# Mutating a minibinder against a HAD family phosphatase

The target is a HAD family phosphatase from a Candidatus Woesearchaeota archaeon.

Target sequence: MSDPTHPTFSLTSETGEIIKTPITTLIFDMDGVIVDSEHLHCQAWIQAYQELGIPITEDYYFSTISGKHGLDSTRIVFEQHQKEYHPAFAASLVLRKDQLASELMKHYIPPIPGVVETIKRFAKSYKLGLGSTSSMVVVNTILTKFAIDDKFSVIISGEGVKQGKPHPEVYEKIAKLLEEDPHHCIVIEDSKSGIMAAKSAGMKCIAILNSRNKKEDLVNADVVISSFAELSDELIASL

Starting binder: SMPEKVFKLMVKFWEENPDLSINDRLIIFLIAAKLRTGKATPEETLRMVREEAEKNESPDLEELADKIEKLMA

A model of the two together, with the target as the first chain:
């Protein structure tokens, strides 16, 4: 039964069907949703540390570096490898890692299967927003590479917020700038912290499985999908 | 040791020169990494810094090279 305090809207699907939905807005996370940027950062860190003679593994990256502020992780790595720590040198190492990550993005990383086509299709029927913890330079590089930069009405990068996920600030700010009620917004996410940010913002959340997350991490999402082929106007209307 | 002294001088140079360009910081990082890992001697380090100073027309890198040369004298 429709709730008279939350109106529905009509849209025409790709098949020509008329669908009634309260949803006007889709908000995409970038990392793990559009591109596997964690893998990019992992490779960049491995290479940056290898240039210093500090070989690290992917497992070490995920146990020690992933999820931490870049400078904080360098202190831990230098200590564990019995290297004298110099803050200015560590800051330069972070700059080097960012340069390496940027070069990887230009060269090589394909989009998550189906996402580019999905974004282009949904841009015809929904307002689109993007919320990412990555820098605006990184975000713009990826979106331009995939020819979807012009599909988003609002983009908030890591520089655009004071508090990161699971705090809802990024998603609240996107809805405010789009002038949309959170009840009309769905967030597409792949992480526990991102799902919690979306739910805390009062939004519905569709989580996507990828090679790096587990279904157990996604339990707070309203729906979990395993590919963008499952993301349809009908699914969106069912939320 | 002289490699350690040169390395510490290069780190100090970063700290004392907040106006260094991002490009100069990355050049110094890559050369210092070679020195630290034994892939460059202090003499090769000086040569590389002077070459990059000329290539990039960088007064900051030229100043660093002068400091390294003075340290090694």

All structures and outcomes here are computed rather than measured, so real binding may differ.

## Round 1: Leu26→Tyr

What does Leu26→Tyr do to the starting binder, our first reference? It is predicted to be very harmful. Leu26, on the binder's second helix, lies against the target's Leu95, Arg96 and Gln99. With tyrosine there, the binder can no longer be placed reliably. A rigid ring may suit this patch less well than a compact aliphatic side chain.

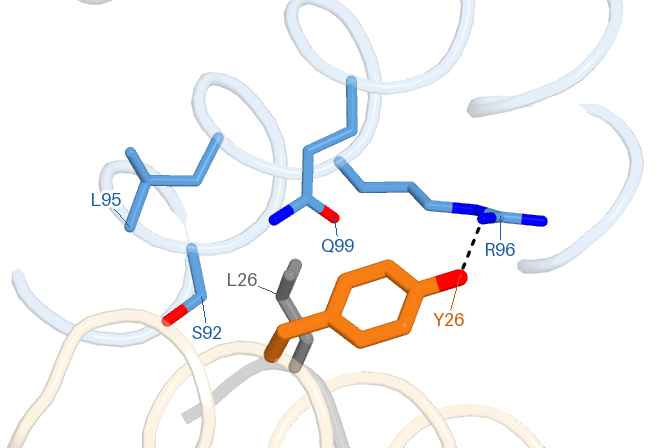
Leu26→Tyr near target Leu95, Arg96 and Gln99, with the old side chain gray, the new one orange and target residues blue. Only one of the repeated predictions is pictured each time, with dashes for its possible hydrogen bonds; the text counts only contacts that most of the models share.

## Round 2: Phe29→Trp/Arg36→Ile

How does Phe29→Trp/Arg36→Ile compare? It badly underperforms in silico, and its position on the target is uncertain. Phe29 nestles among the target's Leu52, Phe89, Ser92, Leu93 and Arg96, while Arg36 only grazes the region around target Lys83. Tryptophan may crowd that largely hydrophobic site, though the two mutations cannot be judged separately.

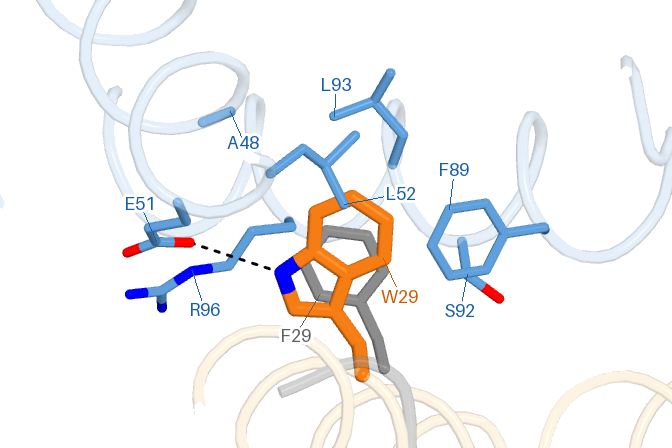
Phe29→Trp among target Leu52, Phe89, Ser92, Leu93 and Arg96.

## Round 3: Leu26→Tyr/Phe29→Asn

What comes of Leu26→Tyr/Phe29→Asn? The result is a far poorer predicted binder with no dependable binding mode. Small, polar asparagine seems a weak substitute for a ring that covers the target's Phe89 and Leu93. However, Tyr26 already does great damage alone, so asparagine's share is unknown.

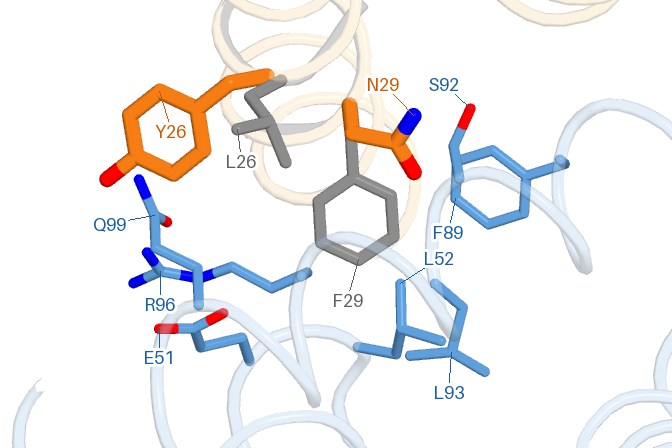
Leu26→Tyr/Phe29→Asn laid onto the earlier design's pose, near target Leu52, Phe89, Arg96 and Gln99.

## Round 4: Phe7→Trp

And Phe7→Trp, on the binder's first helix? It is predicted to be harmful. Phe7 rests against the target's Phe89, pairing two aromatic side chains, whereas the tryptophan variant has no clear placement. Being aromatic is apparently not enough, and the ring's size or shape may matter too.

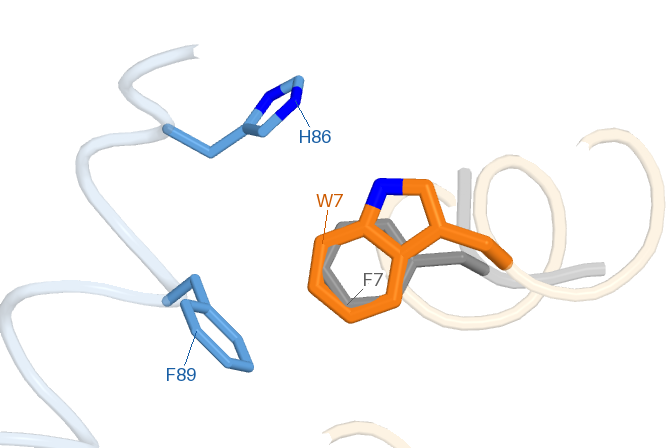
Phe7→Trp beside target His86 and Phe89.

## Round 5: Leu26→Pro/Phe29→Ala

How does the binder respond to Leu26→Pro/Phe29→Ala? It underperforms severely in silico, and the predicted complex becomes unreliable. Alanine removes the ring lying between the target's Leu52 and Phe89. Proline replaces the leucine facing target Leu95 and may also distort the helix. Either could account for the loss.

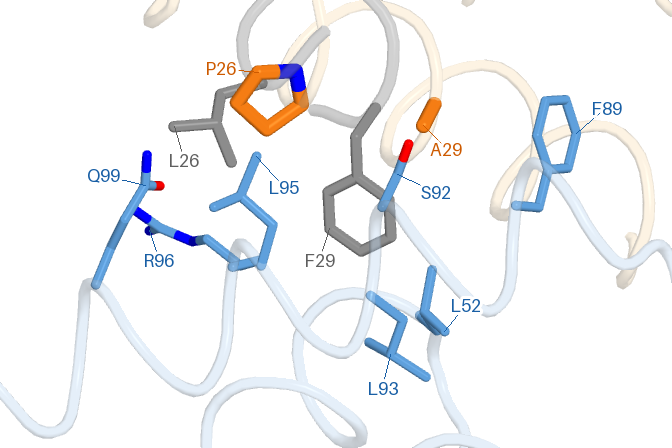
Leu26→Pro/Phe29→Ala near target Leu52, Phe89, Leu95 and Arg96.

## Round 6: Phe7→Gln/Trp14→Val

What happens with Phe7→Gln/Trp14→Val? The pair is predicted to be highly harmful, leaving the binder without a settled position. Both original residues touch the target's Phe89, and Trp14 also covers its Ala88 and Ser92. A polar glutamine and a short valine probably offer too little nonpolar surface between them.

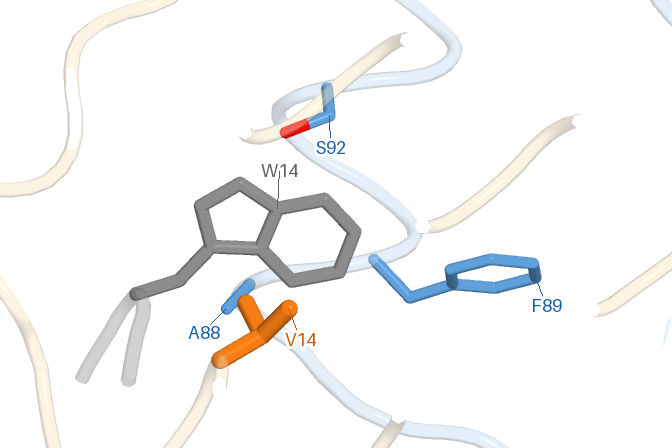
Trp14→Val opposite target Ala88, Phe89 and Ser92.

## Round 7: Phe7→Tyr/Phe29→Met

Where does Phe7→Tyr/Phe29→Met leave the design? It becomes a much poorer predicted binder, with no trustworthy arrangement on the target. Both phenylalanines meet the target's Phe89. Tyrosine adds a hydroxyl to one, and methionine turns the other into a flexible chain. Even these conservative swaps, taken together, seem to upset the aromatic cluster.

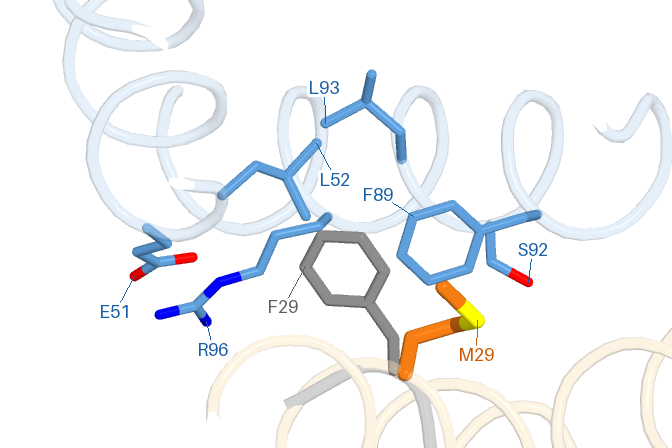
Phe29→Met laid onto the earlier design's pose, among target Leu52, Phe89, Leu93 and Arg96.

## Round 8: Leu26→Phe

What about Leu26→Phe alone? It underperforms in silico by a wide margin. Leucine's contacts with the target's Leu95, Arg96 and Gln99 give way to an uncertain placement. Since phenylalanine lacks tyrosine's hydroxyl, the ring itself is the likelier problem in both variants.

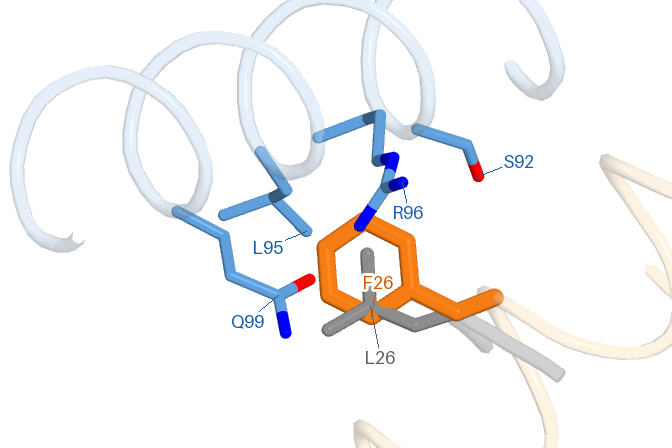
Leu26→Phe near target Ser92, Leu95, Arg96 and Gln99.

## Round 9: Leu26→Ile/Arg36→Glu

How does Leu26→Ile/Arg36→Glu fare? It outperforms the starting design in silico and becomes the reference. Ile26 keeps leucine's contacts with the target's Leu95, Arg96 and Gln99. Arg36 brushes the target's Phe78, Lys83, Glu84 and Phe89, while Glu36 has no consistent partner here. Removing a positive charge near Lys83 might help, as might isoleucine's shape, but the contacts do not explain the gain.

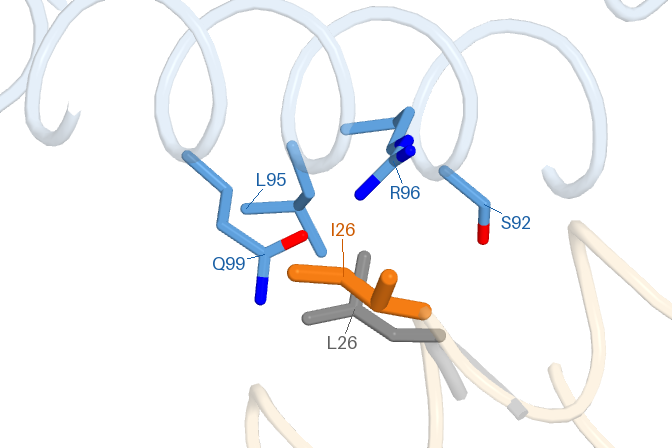
Leu26→Ile against target Leu95, Arg96 and Gln99.

## Round 10: Trp14→Met/Ile26→Phe

What does Trp14→Met/Ile26→Phe do to the new reference? It is predicted to be harmful. Trp14 covers the target's Ala88, Phe89 and Ser92 and hydrogen-bonds to that serine, whereas Met14 reaches only Phe89. Phe26 retains isoleucine's partners, so a ring can be accommodated in this background. Elsewhere, binder Val11 gains contact with target Phe89, and binder Arg25 leaves target Leu95. Both thinner coverage at 14 and a less favorable shape at 26 could contribute.

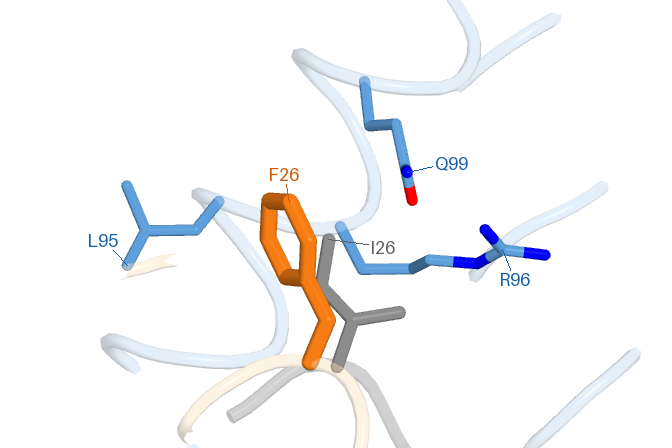
Ile26→Phe against target Leu95, Arg96 and Gln99.

## Round 11: Ile26→Gln/Phe29→Ile

What is the effect of Ile26→Gln/Phe29→Ile? This is a far poorer predicted binder whose docking is unresolved. Glutamine puts an amide where isoleucine meets the target's Leu95. At 29, isoleucine stays hydrophobic but may lack the reach to span the target's Phe89, Leu93 and Arg96.

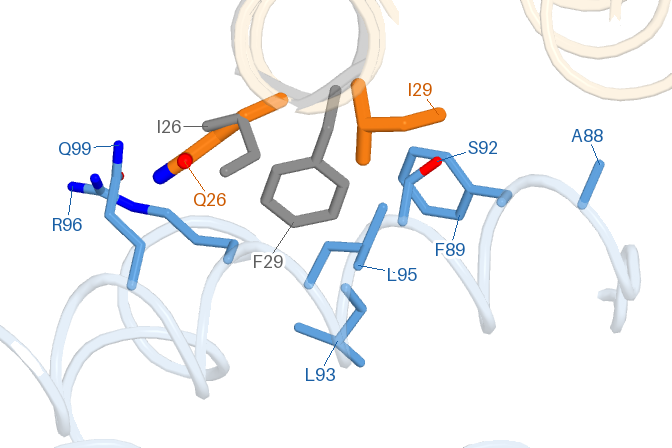
Ile26→Gln/Phe29→Ile laid onto the earlier design's pose, near target Phe89, Leu93, Leu95 and Arg96.

## Round 12: Arg25→Ser

How does Arg25→Ser, on the second helix, turn out? It is predicted to be helpful, and the variant takes over as the reference. Arg25 leans on the target's Leu95, while Ser25 only skims Ser92 and Leu95, so added contact does not explain the gain. Perhaps a long, positive side chain is a liability beside a leucine and close to target Arg96.

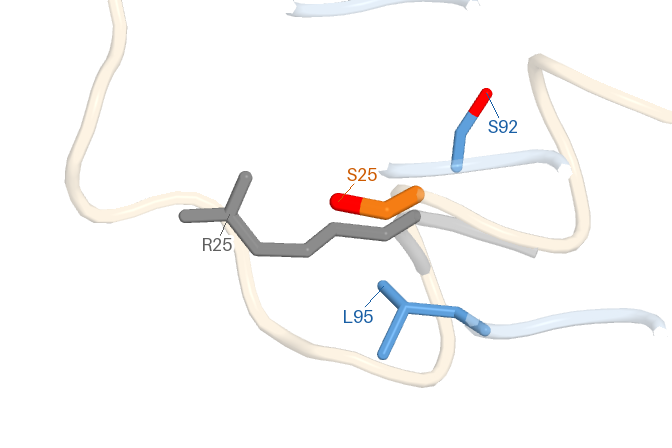
Arg25→Ser near target Ser92 and Leu95.

## Round 13: Ile26→Lys/Ala33→Arg

What follows from Ile26→Lys/Ala33→Arg? The variant greatly underperforms in silico and cannot be positioned with any certainty. Lysine brings a positive charge to the site facing the target's Arg96. Arginine replaces a small methyl group lying against target Leu52. Repulsion and crowding are both plausible causes.

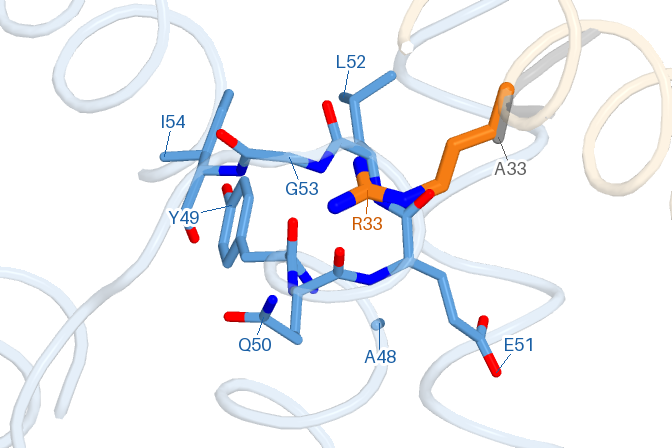
Ala33→Arg laid onto the earlier design's pose, near target Glu51, Leu52 and Gly53.

## Round 14: Phe7→Val

What does Phe7→Val change? It makes a much poorer predicted binder. Phe7 reaches the target's Phe89, but Val7 makes no lasting contact with the target. Binder Phe29 picks up target Leu52 in this variant, without making up the loss. With tryptophan also unfavorable, position 7 seems to need phenylalanine's particular dimensions.

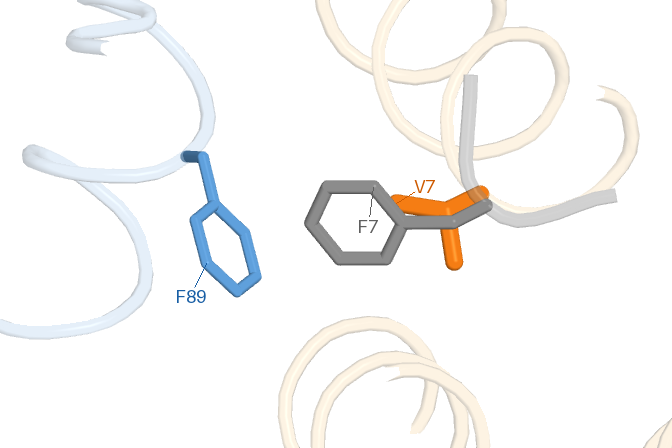
Phe7→Val opposite target Phe89.

## Round 15: Trp14→Leu/Thr37→Ile

And how about Trp14→Leu/Thr37→Ile? It is a better predicted binder and replaces the reference. Leu14 keeps the target's Ala88 and Phe89 but gives up Ser92. Ile37, like threonine, touches target Leu52, now with a wholly nonpolar side chain. Binder Val11 also gains target Phe89, and binder Glu15 gains target Ala88. A closer fit of the first helix or a better match to Leu52 could be responsible, and neither mutation is tested alone.

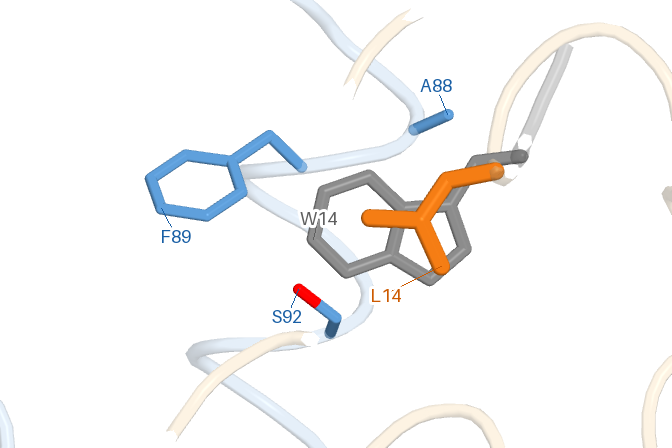
Trp14→Leu beside target Ala88, Phe89 and Ser92.

## Round 16: Glu36→Pro

What happens on making Glu36→Pro? It is predicted to be severely harmful, and the binding mode becomes doubtful. In the current reference, Glu36 forms a salt bridge with the target's Lys83. Proline removes that charge and lacks the backbone NH that a helix uses for hydrogen bonding, so the loss may reflect more than the salt bridge.

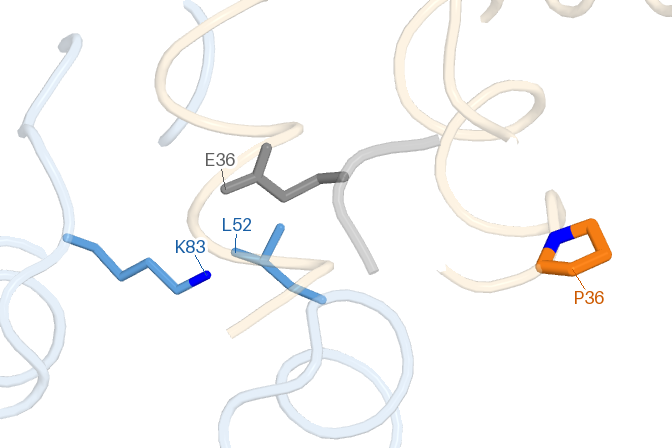
Glu36→Pro laid onto the earlier design's pose, near target Leu52 and Lys83.

## Round 17: Ala33→Phe

How does Ala33→Phe perform? It heavily underperforms in silico, with no convincing placement on the target. Ala33 sits against the target's Leu52, and although phenylalanine is also hydrophobic, it is far larger. The helix probably passes too close to leave room, which would also fit the Arg33 variant.

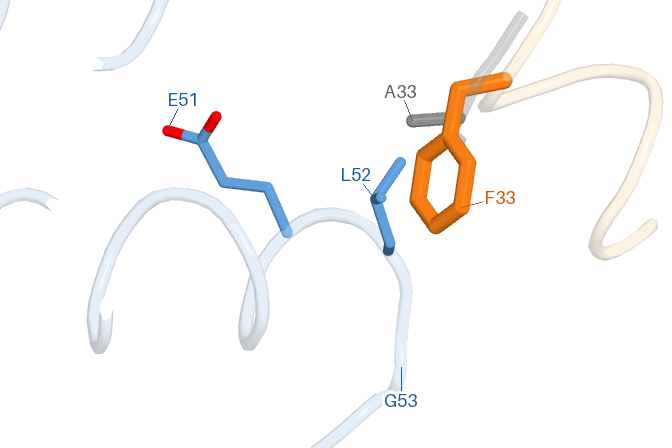
Ala33→Phe near target Glu51, Leu52 and Gly53.

## What this target wants from a binder

The best design is the reference from round 15, which carries Trp14→Leu/Arg25→Ser/Leu26→Ile/Arg36→Glu/Thr37→Ile. It is a far better predicted binder than the start, and its interface is modelled with confidence.

Final binder: SMPEKVFKLMVKFLEENPDLSINDSIIIFLIAAKLEIGKATPEETLRMVREEAEKNESPDLEELADKIEKLMA

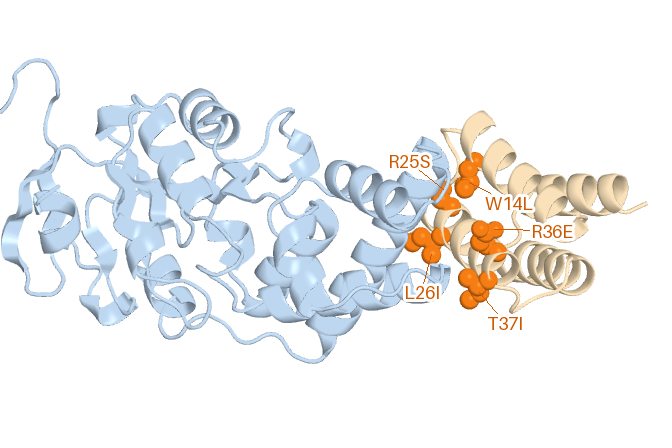
The whole final complex, with the target pale blue, the binder pale orange and side chains that differ from the start as orange spheres.

The predictions favor a nonpolar cluster around the target's Phe89, built from binder Phe7, Val11, Leu14 and Phe29. Phenylalanine is preferred at 7. It looks best kept at 29 too, where it also meets target Ser92, Leu93 and Arg96, although every replacement there comes with another mutation. At 14, leucine serves well alongside Ile37, and together with binder Glu15 it covers target Ala88.

Along the target's Leu95, Arg96 and Gln99, the predictions favor aliphatic side chains, supplied by binder Ile22, Ile26 and Leu30, with serine preferred to arginine at 25. Target Leu52 is best met by a small residue at binder position 33 and, more tentatively, a hydrophobic one at 37. Glutamate at 36 complements target Lys83.

The predictions disfavor rings at 26, bulk at 33, a larger or smaller side chain at 7 and proline in the second helix. Polar or charged residues at 7, 26 and 29 also look unpromising, though that evidence comes mostly from paired mutations.